# Tuning a minibinder against a Flavobacteriaceae T9SS type A sorting domain-containing protein

The surface covered by this binder combined an exposed strand, the loop that follows it and a neighboring helical face, where aromatic side chains lay beside acidic ones. It belonged to a T9SS type A sorting domain-containing protein from Flavobacteriaceae, and the binder was a 76-residue minibinder. All structures and binding effects here were computed and would need experiments to confirm them.

Target sequence: MKKILLIGFIISGFIGFCQQPDLLANTWYLQNVIINGANNSVPDNGEIGDNGDVYLNFLTPPYDFQTFACNGLSGSLSFNDVNSSFIVSDLGQTLASCAISANNDFEVLYFGLYWDNYSNPFTYNITSESNISTLIVTAVNGDQAIYGSARLHVEAFKMTDIKTYPNPVINELIVEKQNTTESLNLHVFNMNGQLIMSQSIHRKQMAINVSSLKSGVYFFVFEDTHSRKEIRKIIK

Starting binder: MEYINVKAFKEAKTKEEFLKEMPGYDENDPFAPIFIEAGEKSVKIKKKKGKKADLRELVKELKEKYQKKVKELEKQ

The two are predicted to dock like this:
């Protein structure tokens, strides 16, 4: 008896492309950071490099922001779909040191793009050519980060949608793969970036024994066979 | 084990507000003086420069002091 309310928007030509799905579907490998108009390419020296060691993920839901160099920088996102922008809130980072001094300098510069523009909107634009996408993130002051997608697997990125619960956790974290049967590798890091444990996730649902972990914040990094990663912040 | 909150650097108007936003801050902790100093400097820079304050060098200094203290404690 209840009809689905259908208010027909007759919007010919107004159904534009929303870039947010493409943003969320990729791991974005950093190529360049432009500060005051000057290019700063990612150092390539074995600790970090152009081959994907510095990257950005947008996680679904709640639209978490996570980027990595030697440290992790993470926060919460608010999107404005009308103008293809986001604001980063609740932004924080770890306090490790890169072994190579130049990489510490680069990390400060790169993370500084997001630090300096905390609570200000970033606009983003994605262009694609031959199954390779380029993401440009632009701060209000015109500074930019430029990323490329490597190994474009839009459907595979959705397949890394992983549920973890409970959070906070006491003894066992349940890991549930939503859209994939692919085996994943789990690596658990503390806030100092130290690897604490590793485990294979070979079933759709598995319990991870975390009873030996001290109370604190941990980063659970799930990696597929194509080196794509999904990260969860877990409180013990 | 240390995670710093950007909100503290950008928005805290007093040292006390800054420290309140730092997860796991403990005034009895050997690292406390490092965070107290960072809070004091952060507030001073923001009063001088407002929204234009560049706190990247302060964060770099904090990282360096934190790691130096870690190494000191490991030698004990």
């Amino acid at each position: 008896m209840k009809k689905i309310l259908l208010i027909g928007f007759i919007i010919s030509g107004f159904i534009g492309f929303c870039q947010q799905p493409d943003l969320l579907a990729n791991t974005w490998y950093l190529q360049n950071v432009i500060i005051n108009g000057a290019n700063n390419s990612v150092p390539d020296n074995g600790e970090i490099g152009d081959n994907g060691d510095v990257y950005l993920n947008f996680l679904t839901p709640p639209y978490d922001f996570q980027t990595f160099a030697c440290n992790g920088l993470s926060g919460s996102l608010s999107f404005n779909d009308v103008n293809s922008s986001f604001i980063v809130s609740d932004l924080g980072q770890t306090l490790a040191s890169c072994a190579i001094s130049a990489n510490n300098d680069f990390e400060v510069l790169y993370f500084g793009l997001y630090w300096d523009n905390y609570s200000n909107p970033f606009t983003y634009n994605i262009t694609s050519e031959s199954n390779i996408s380029t993401l440009i993130v632009t701060a209000v002051n015109g500074d930019q980060a430029i990323y490329g997608s490597a190994r474009l697997h839009v459907e595979a990125f959705k397949m890394t949608d992983i549920k973890t619960y409970p959070n906070p956790v006491i003894n066992e974290l349940i890991v549930e793969k939503q859209n994939t049967t692919e085996s994943l590798n789990l690596h658990v890091f503390n806030m100092n970036g130290q690897l604490i444990m590793s485990q294979s996730i070979h079933r759709k649902q598995m319990a991870i024994n975390v009873s030996s972990l001290k109370s604190g914040v941990y980063f659970f990094v799930f990696e597929d066979t194509h080196s794509r990663k999904e990260i969860r912040k877990i409180i013990k | 084990m240390e995670y710093i909150n950007v909100k503290a650097f950008k928005e805290a108007k007093t040292k006390e507000e800054f420290l309140k936003e730092m997860p796991g801050y403990d005034e009895n902790d050997p690292f406390a003086p490092i965070f107290i100093e960072a809070g004091e400097k952060s507030v001073k820079i923001k009063k001088k420069k407002g929204k234009k304050a560049d706190l990247r060098e302060l964060v770099k200094e904090l990282k360096e002091k934190y790691q130096k203290k870690v190494k000191e404690l490991e030698k004990q």

In the starting model, the binder's N-terminal segment ran along target L91 to L95, with backbone hydrogen bonds from I4 to target Q93 and from V6 to target L91. The binder's fourth helix stretched from target W115 and D116 to target L95. Each mutant was compared with the parent, meaning the best design so far, and every swap refers to a binder residue.

## 1. V6->I

V6, in the binder's first helix, packed against target L91, W115 and Y118. If it were replaced by isoleucine, binding would probably be about the same, so the parent stayed.

I6 kept the backbone bond and touched target L91 and W115, but not Y118. Binder I4 and F9 lost contact with target W115, while binder R56 gained a hydrogen bond to the backbone of target G112. The extra carbon seemed to rearrange the packing for no net benefit.

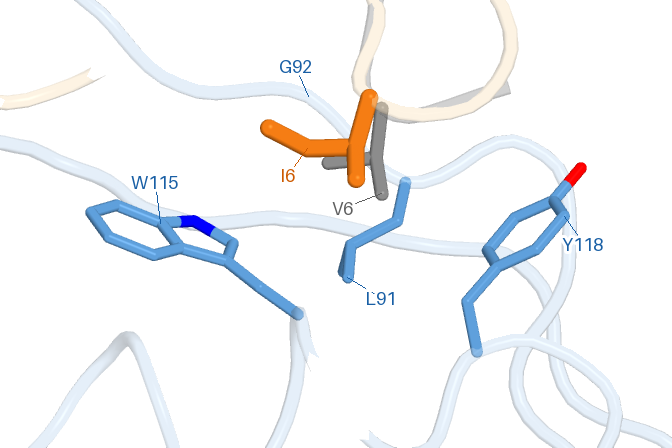
V6->I beside target L91, W115 and Y118, with the old side chain in gray, the new one in orange and target residues in blue. Dashes in these pictures mark polar contacts in a single prediction; the text follows the consensus of the predictions, so the two can differ.

## 2. V6->R

This swap put a long, charged side chain where valine met target L91, W115 and Y118. With V6->R, the modelled complex seemed far more loosely bound, and the mutant was dropped.

No reliable pose emerged. Arginine was probably both too large and too costly to strip of water among these hydrophobic groups.

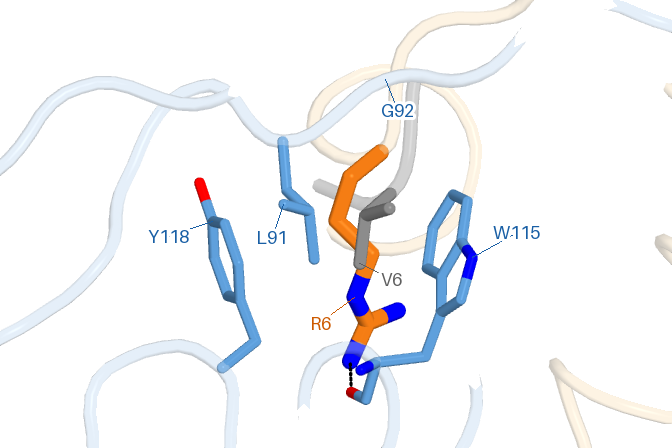
V6->R near target L91, G92, W115 and Y118.

## 3. T14->D/E27->P

T14 and E27 sat in binder loops, and neither touched the target consistently. The double substitution was predicted to reduce affinity sharply and was not kept.

Its binding mode was uncertain, and the contacts offered no explanation. Proline restricts the backbone and might have disturbed the binder's fold, but neither swap was tested alone.

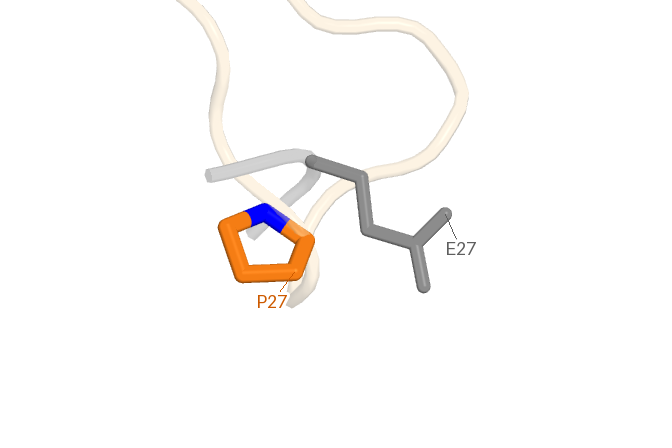
E27->P laid onto the parent's pose, with no target residue near enough to draw.

## 4. I4->Q/F35->Y

I4, on the binder's strand, bonded to the backbone of target Q93 and packed against Q93, L95 and W115. F35, in the third helix, also touched target L95. With both swaps applied, binding was expected to fall steeply, and the parent remained.

The mutant could not be placed with confidence. Both swaps added polar groups around target L95, so either could have spoiled its hydrophobic surroundings.

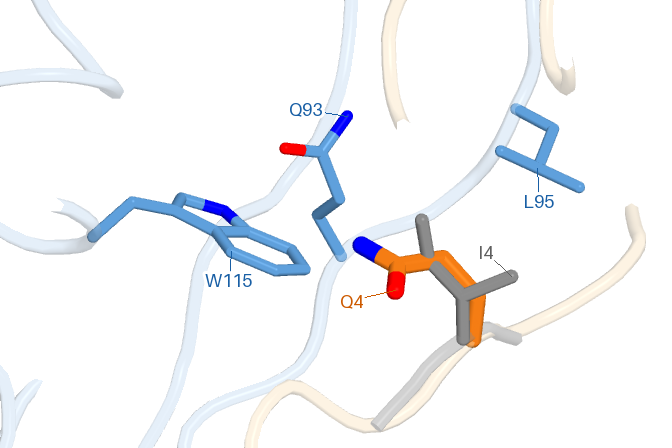
I4->Q beside target Q93, L95 and W115.

## 5. Y66->Q

Y66, in the binder's fourth helix, rested against target L95. If glutamine took its place, binding would probably be severely compromised, so the swap was rejected.

The model gave no dependable pose. A flexible amide presumably could not replace the broad ring that had helped cover the target's leucine.

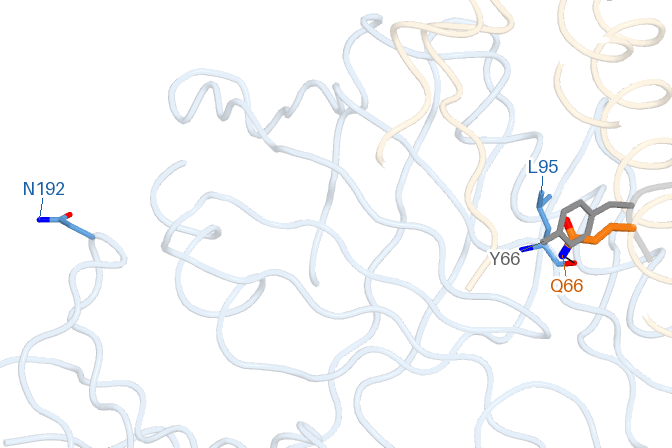
Y66->Q with target L95 and N192.

## 6. E11->I

E11, in the binder's first helix, only grazed target Y118. With isoleucine there, the predicted complex seemed much less tightly bound, and the parent was retained.

No convincing pose was found, and so faint a contact hardly accounted for the loss. Trading a soluble, helix-friendly glutamate for a branched hydrophobe may have unsettled the binder itself.

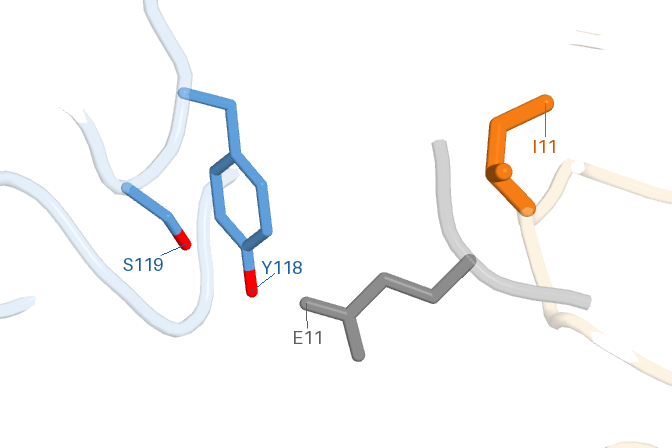
E11->I laid onto the parent's pose, near target Y118 and S119.

## 7. M1->F

M1, at the binder's tip, had no stable contact with the target. The M1->F substitution lowered the predicted affinity and was set aside.

F1 found no lasting partner either, while binder I4 lost its packing on target Q93 and binder F9 lost target W115. The ring may have shifted the N-terminal segment without adding anything in return.

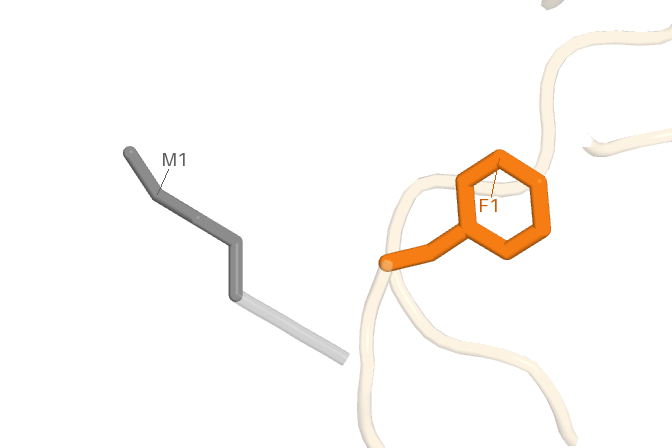
M1->F with the parent laid onto the new pose and no target residue close enough to show.

## 8. V6->I/F9->Y

V6 and F9, both in the binder's first helix, shared target W115, and V6 also touched target L91 and Y118. With this pair applied, computed binding was greatly reduced, and the parent stood.

The pose was unresolved. Because V6->I alone had been neutral, suspicion fell on the hydroxyl added at position 9, either by itself or together with the larger residue at position 6.

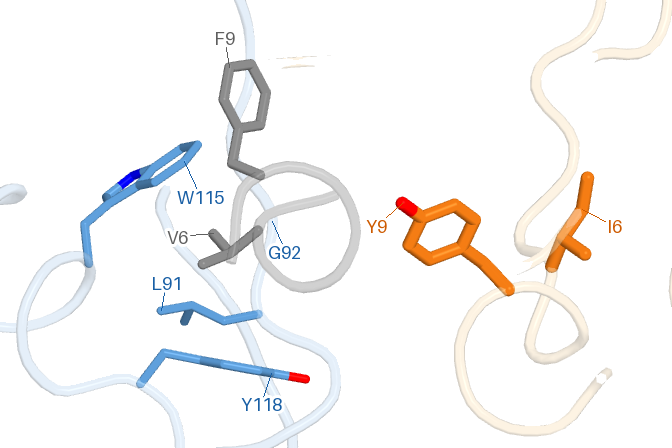
V6->I/F9->Y laid onto the parent's pose, beside target L91, W115 and Y118.

## 9. L62->W

L62, in the fourth helix, was another binder residue packed around target L95. If it became tryptophan, binding would probably be badly impaired, so leucine stayed.

No trustworthy complex was obtained. With binder F35, K63 and Y66 gathered around the same target leucine, there was probably no room for an indole ring.

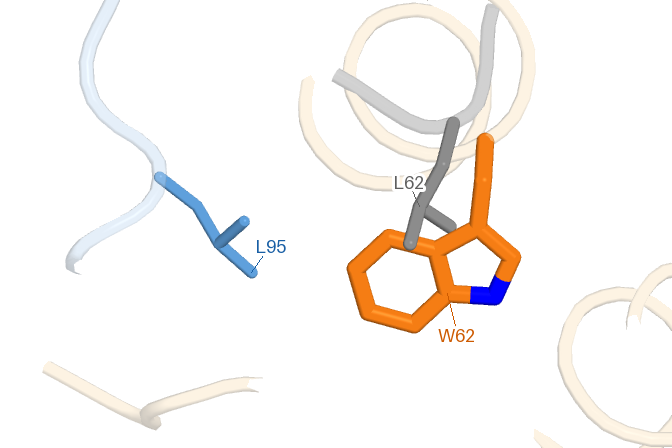
L62->W next to target L95.

## 10. V6->Y

Here an aromatic ring replaced the valine facing target L91, W115 and Y118. With V6->Y, the complex seemed more loosely bound in the prediction, and the swap was discarded.

The mutant had no well-defined pose. Aromatic neighbors can suit tyrosine, but this site apparently could not accept something so much larger than valine or isoleucine.

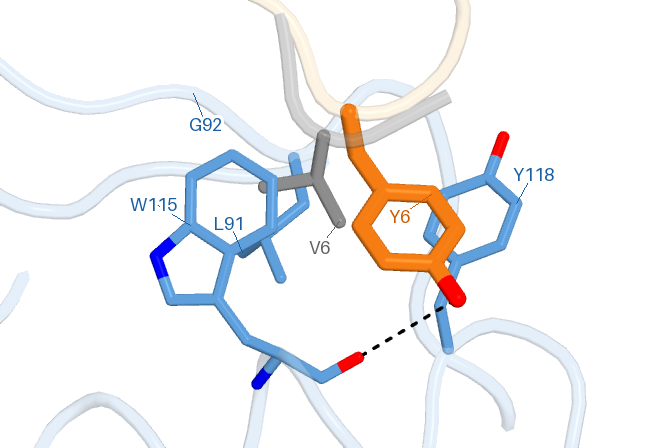
V6->Y among target L91, G92, W115 and Y118.

## 11. K10->R/K63->F

Binder K10 lay against target Y118, while binder K63 packed on target L95 and formed a salt bridge with target E107. The double substitution reduced the modelled affinity and was not adopted.

Its placement was unreliable. Arginine preserved the charge at position 10, whereas phenylalanine could not pair with target E107. That made K63->F the likelier cause, although the swaps were never separated.

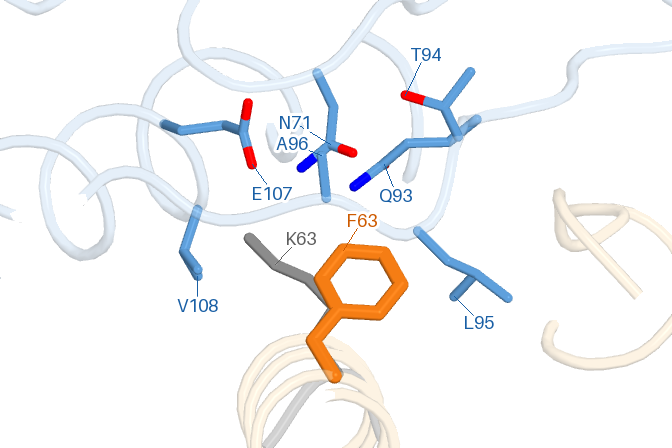
K63->F with target residues including L95, E107 and V108.

## 12. V6->R/V59->F

V6 touched target L91, W115 and Y118, and V59 reached target W115 from the binder's fourth helix. With both swaps applied, binding was presumably much weaker by the model's estimate, and the parent was unchanged.

No credible pose appeared. V6->R had been very damaging alone, so this mutant said little about phenylalanine at position 59.

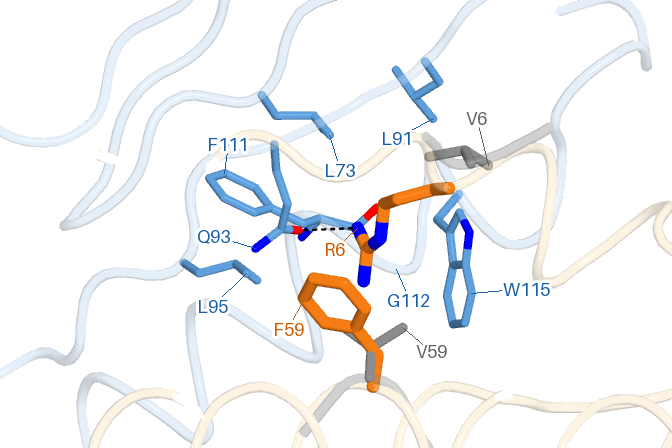
V6->R/V59->F near target residues including L91, Q93, F111 and W115.

## 13. V6->A

This swap trimmed the side chain facing target L91, W115 and Y118 to a methyl group. If V6->A were made, binding would probably be improved, and this mutant became the parent.

A6 retained those contacts and the backbone bond to target L91. Binder L55 now packed on target W115 and binder V59 on target Q93, although binder I4 gave up its packing on target Q93, L95 and W115. The smaller residue probably let the fourth helix settle closer, and alanine also suits a helix better than valine does.

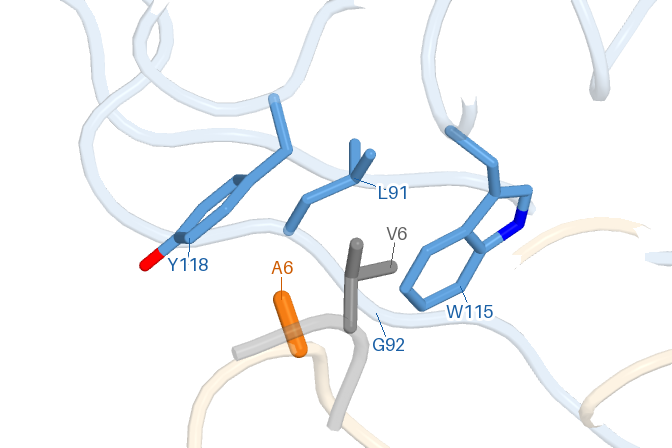
V6->A beside target L91, W115 and Y118.

## 14. D54->S

D54, in the loop just before the binder's fourth helix, held its negative charge close to target D116. With D54->S, the computed complex seemed more tightly bound, and the swap joined A6 in the parent.

S54 touched target D116 only lightly, but binder R56 gained a backbone hydrogen bond to it. Removing the repulsion probably let the target's carboxylate approach the start of the helix, where free backbone NH groups welcome a negative charge.

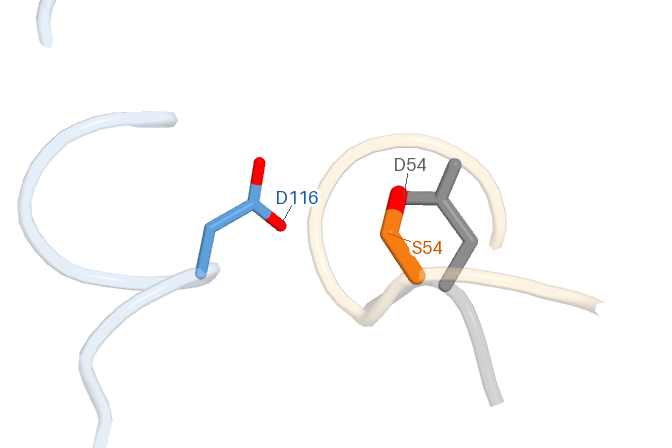
D54->S next to target D116.

## 15. A6->V

In this parent, A6 packed on target L91 and Y118 and bonded to the L91 backbone. Restoring valine, now alongside S54, was predicted to cut affinity sharply, so alanine stayed.

V6 kept those interactions and also touched target D90 and W115, yet binder L55 lost target Y118. More contact at one position did not mean a better predicted complex. Valine probably held the start of the fourth helix away from its preferred seat.

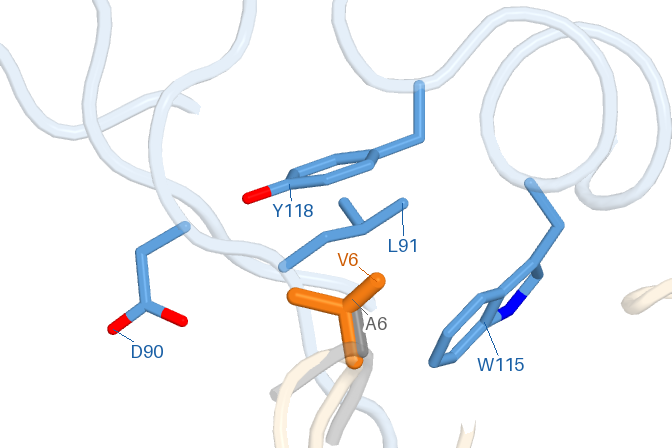
A6->V with target D90, L91, W115 and Y118.

## 16. E2->K/I4->Y

Binder E2 and I4 made backbone hydrogen bonds with target L95 and Q93, respectively. With both swaps applied, binding was expected to be far weaker, and neither was carried forward.

The model could not settle on a pose. Side-chain swaps leave backbone groups intact, but the bulky tyrosine or the reversed charge could have pushed the paired segments out of alignment.

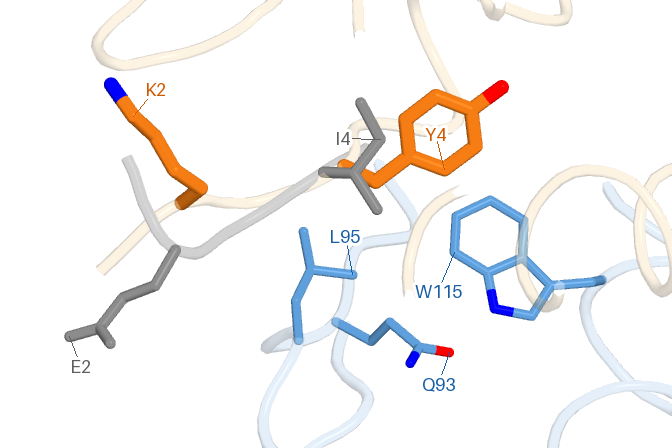
E2->K/I4->Y near target Q93, L95 and W115.

## 17. E2->N/R56->K

Binder E2 bonded to the backbone of target L95. Binder R56 packed on target V108 and G112 and held target D116 through both a salt bridge and a backbone hydrogen bond. If both swaps were made, binding would probably be improved, and the mutant became the new parent.

N2 and K56 kept the backbone bonds, and K56 kept the packing. The salt bridge disappeared, while binder L55 gained a backbone bond to target D116. Closer capping of the helix, or one less negative charge facing an acidic target, might explain the gain, but neither swap could be credited alone.

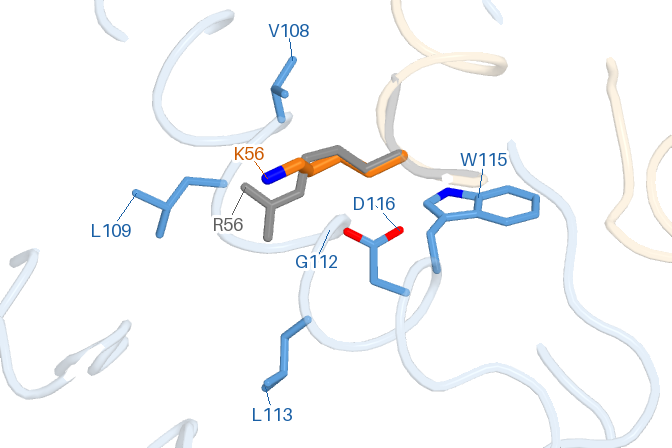
R56->K beside target V108, G112, W115 and D116.

## What this target wants from a binder

The best design carried E2->N/V6->A/D54->S/R56->K. It was predicted to bind far better than the starting design, with a confidently modelled interface.

Final binder: MNYINAKAFKEAKTKEEFLKEMPGYDENDPFAPIFIEAGEKSVKIKKKKGKKASLKELVKELKEKYQKKVKELEKQ

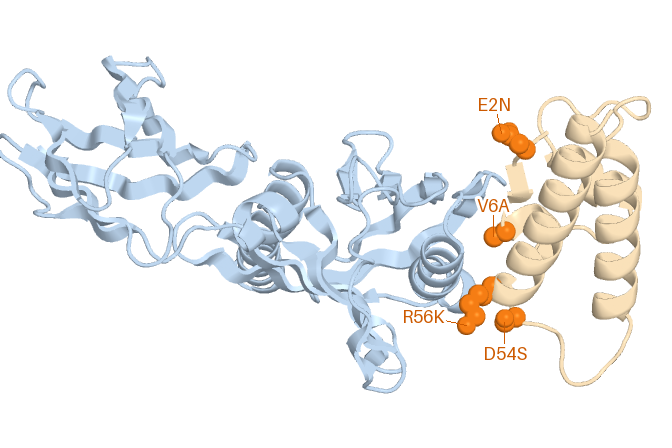
The whole final complex, with the target in pale blue, the binder in pale orange and side chains that differ from the start as orange spheres.

The predictions favored backbone pairing of binder positions 2, 4 and 6 with target L95, Q93 and L91. Position 6 did best as alanine, with binder L55 and V59 packing on target W115 and binder L55 and K10 on target Y118. Valine and isoleucine were tolerated at position 6 in the starting design, while arginine and tyrosine were not.

Around target L95, the models favored keeping binder F35, L62 and Y66 as a fitted hydrophobic cover. Binder K63 added packing and a salt bridge to target E107, and binder Q67 bonded to the L95 backbone. At target D116, they favored a small neutral residue at binder position 54, whose serine hydrogen-bonded to it in the final model, together with backbone bonds from binder L55 and K56.

The predictions argued against an acid facing target D116, bulk at binder positions 6 and 62, and glutamine in place of the ring at 66. Polar additions at binder positions 4, 9 and 35 were also suspect, though tested only in combinations. Even swaps with little or no target contact lowered predicted binding, so such positions could not be assumed free to change.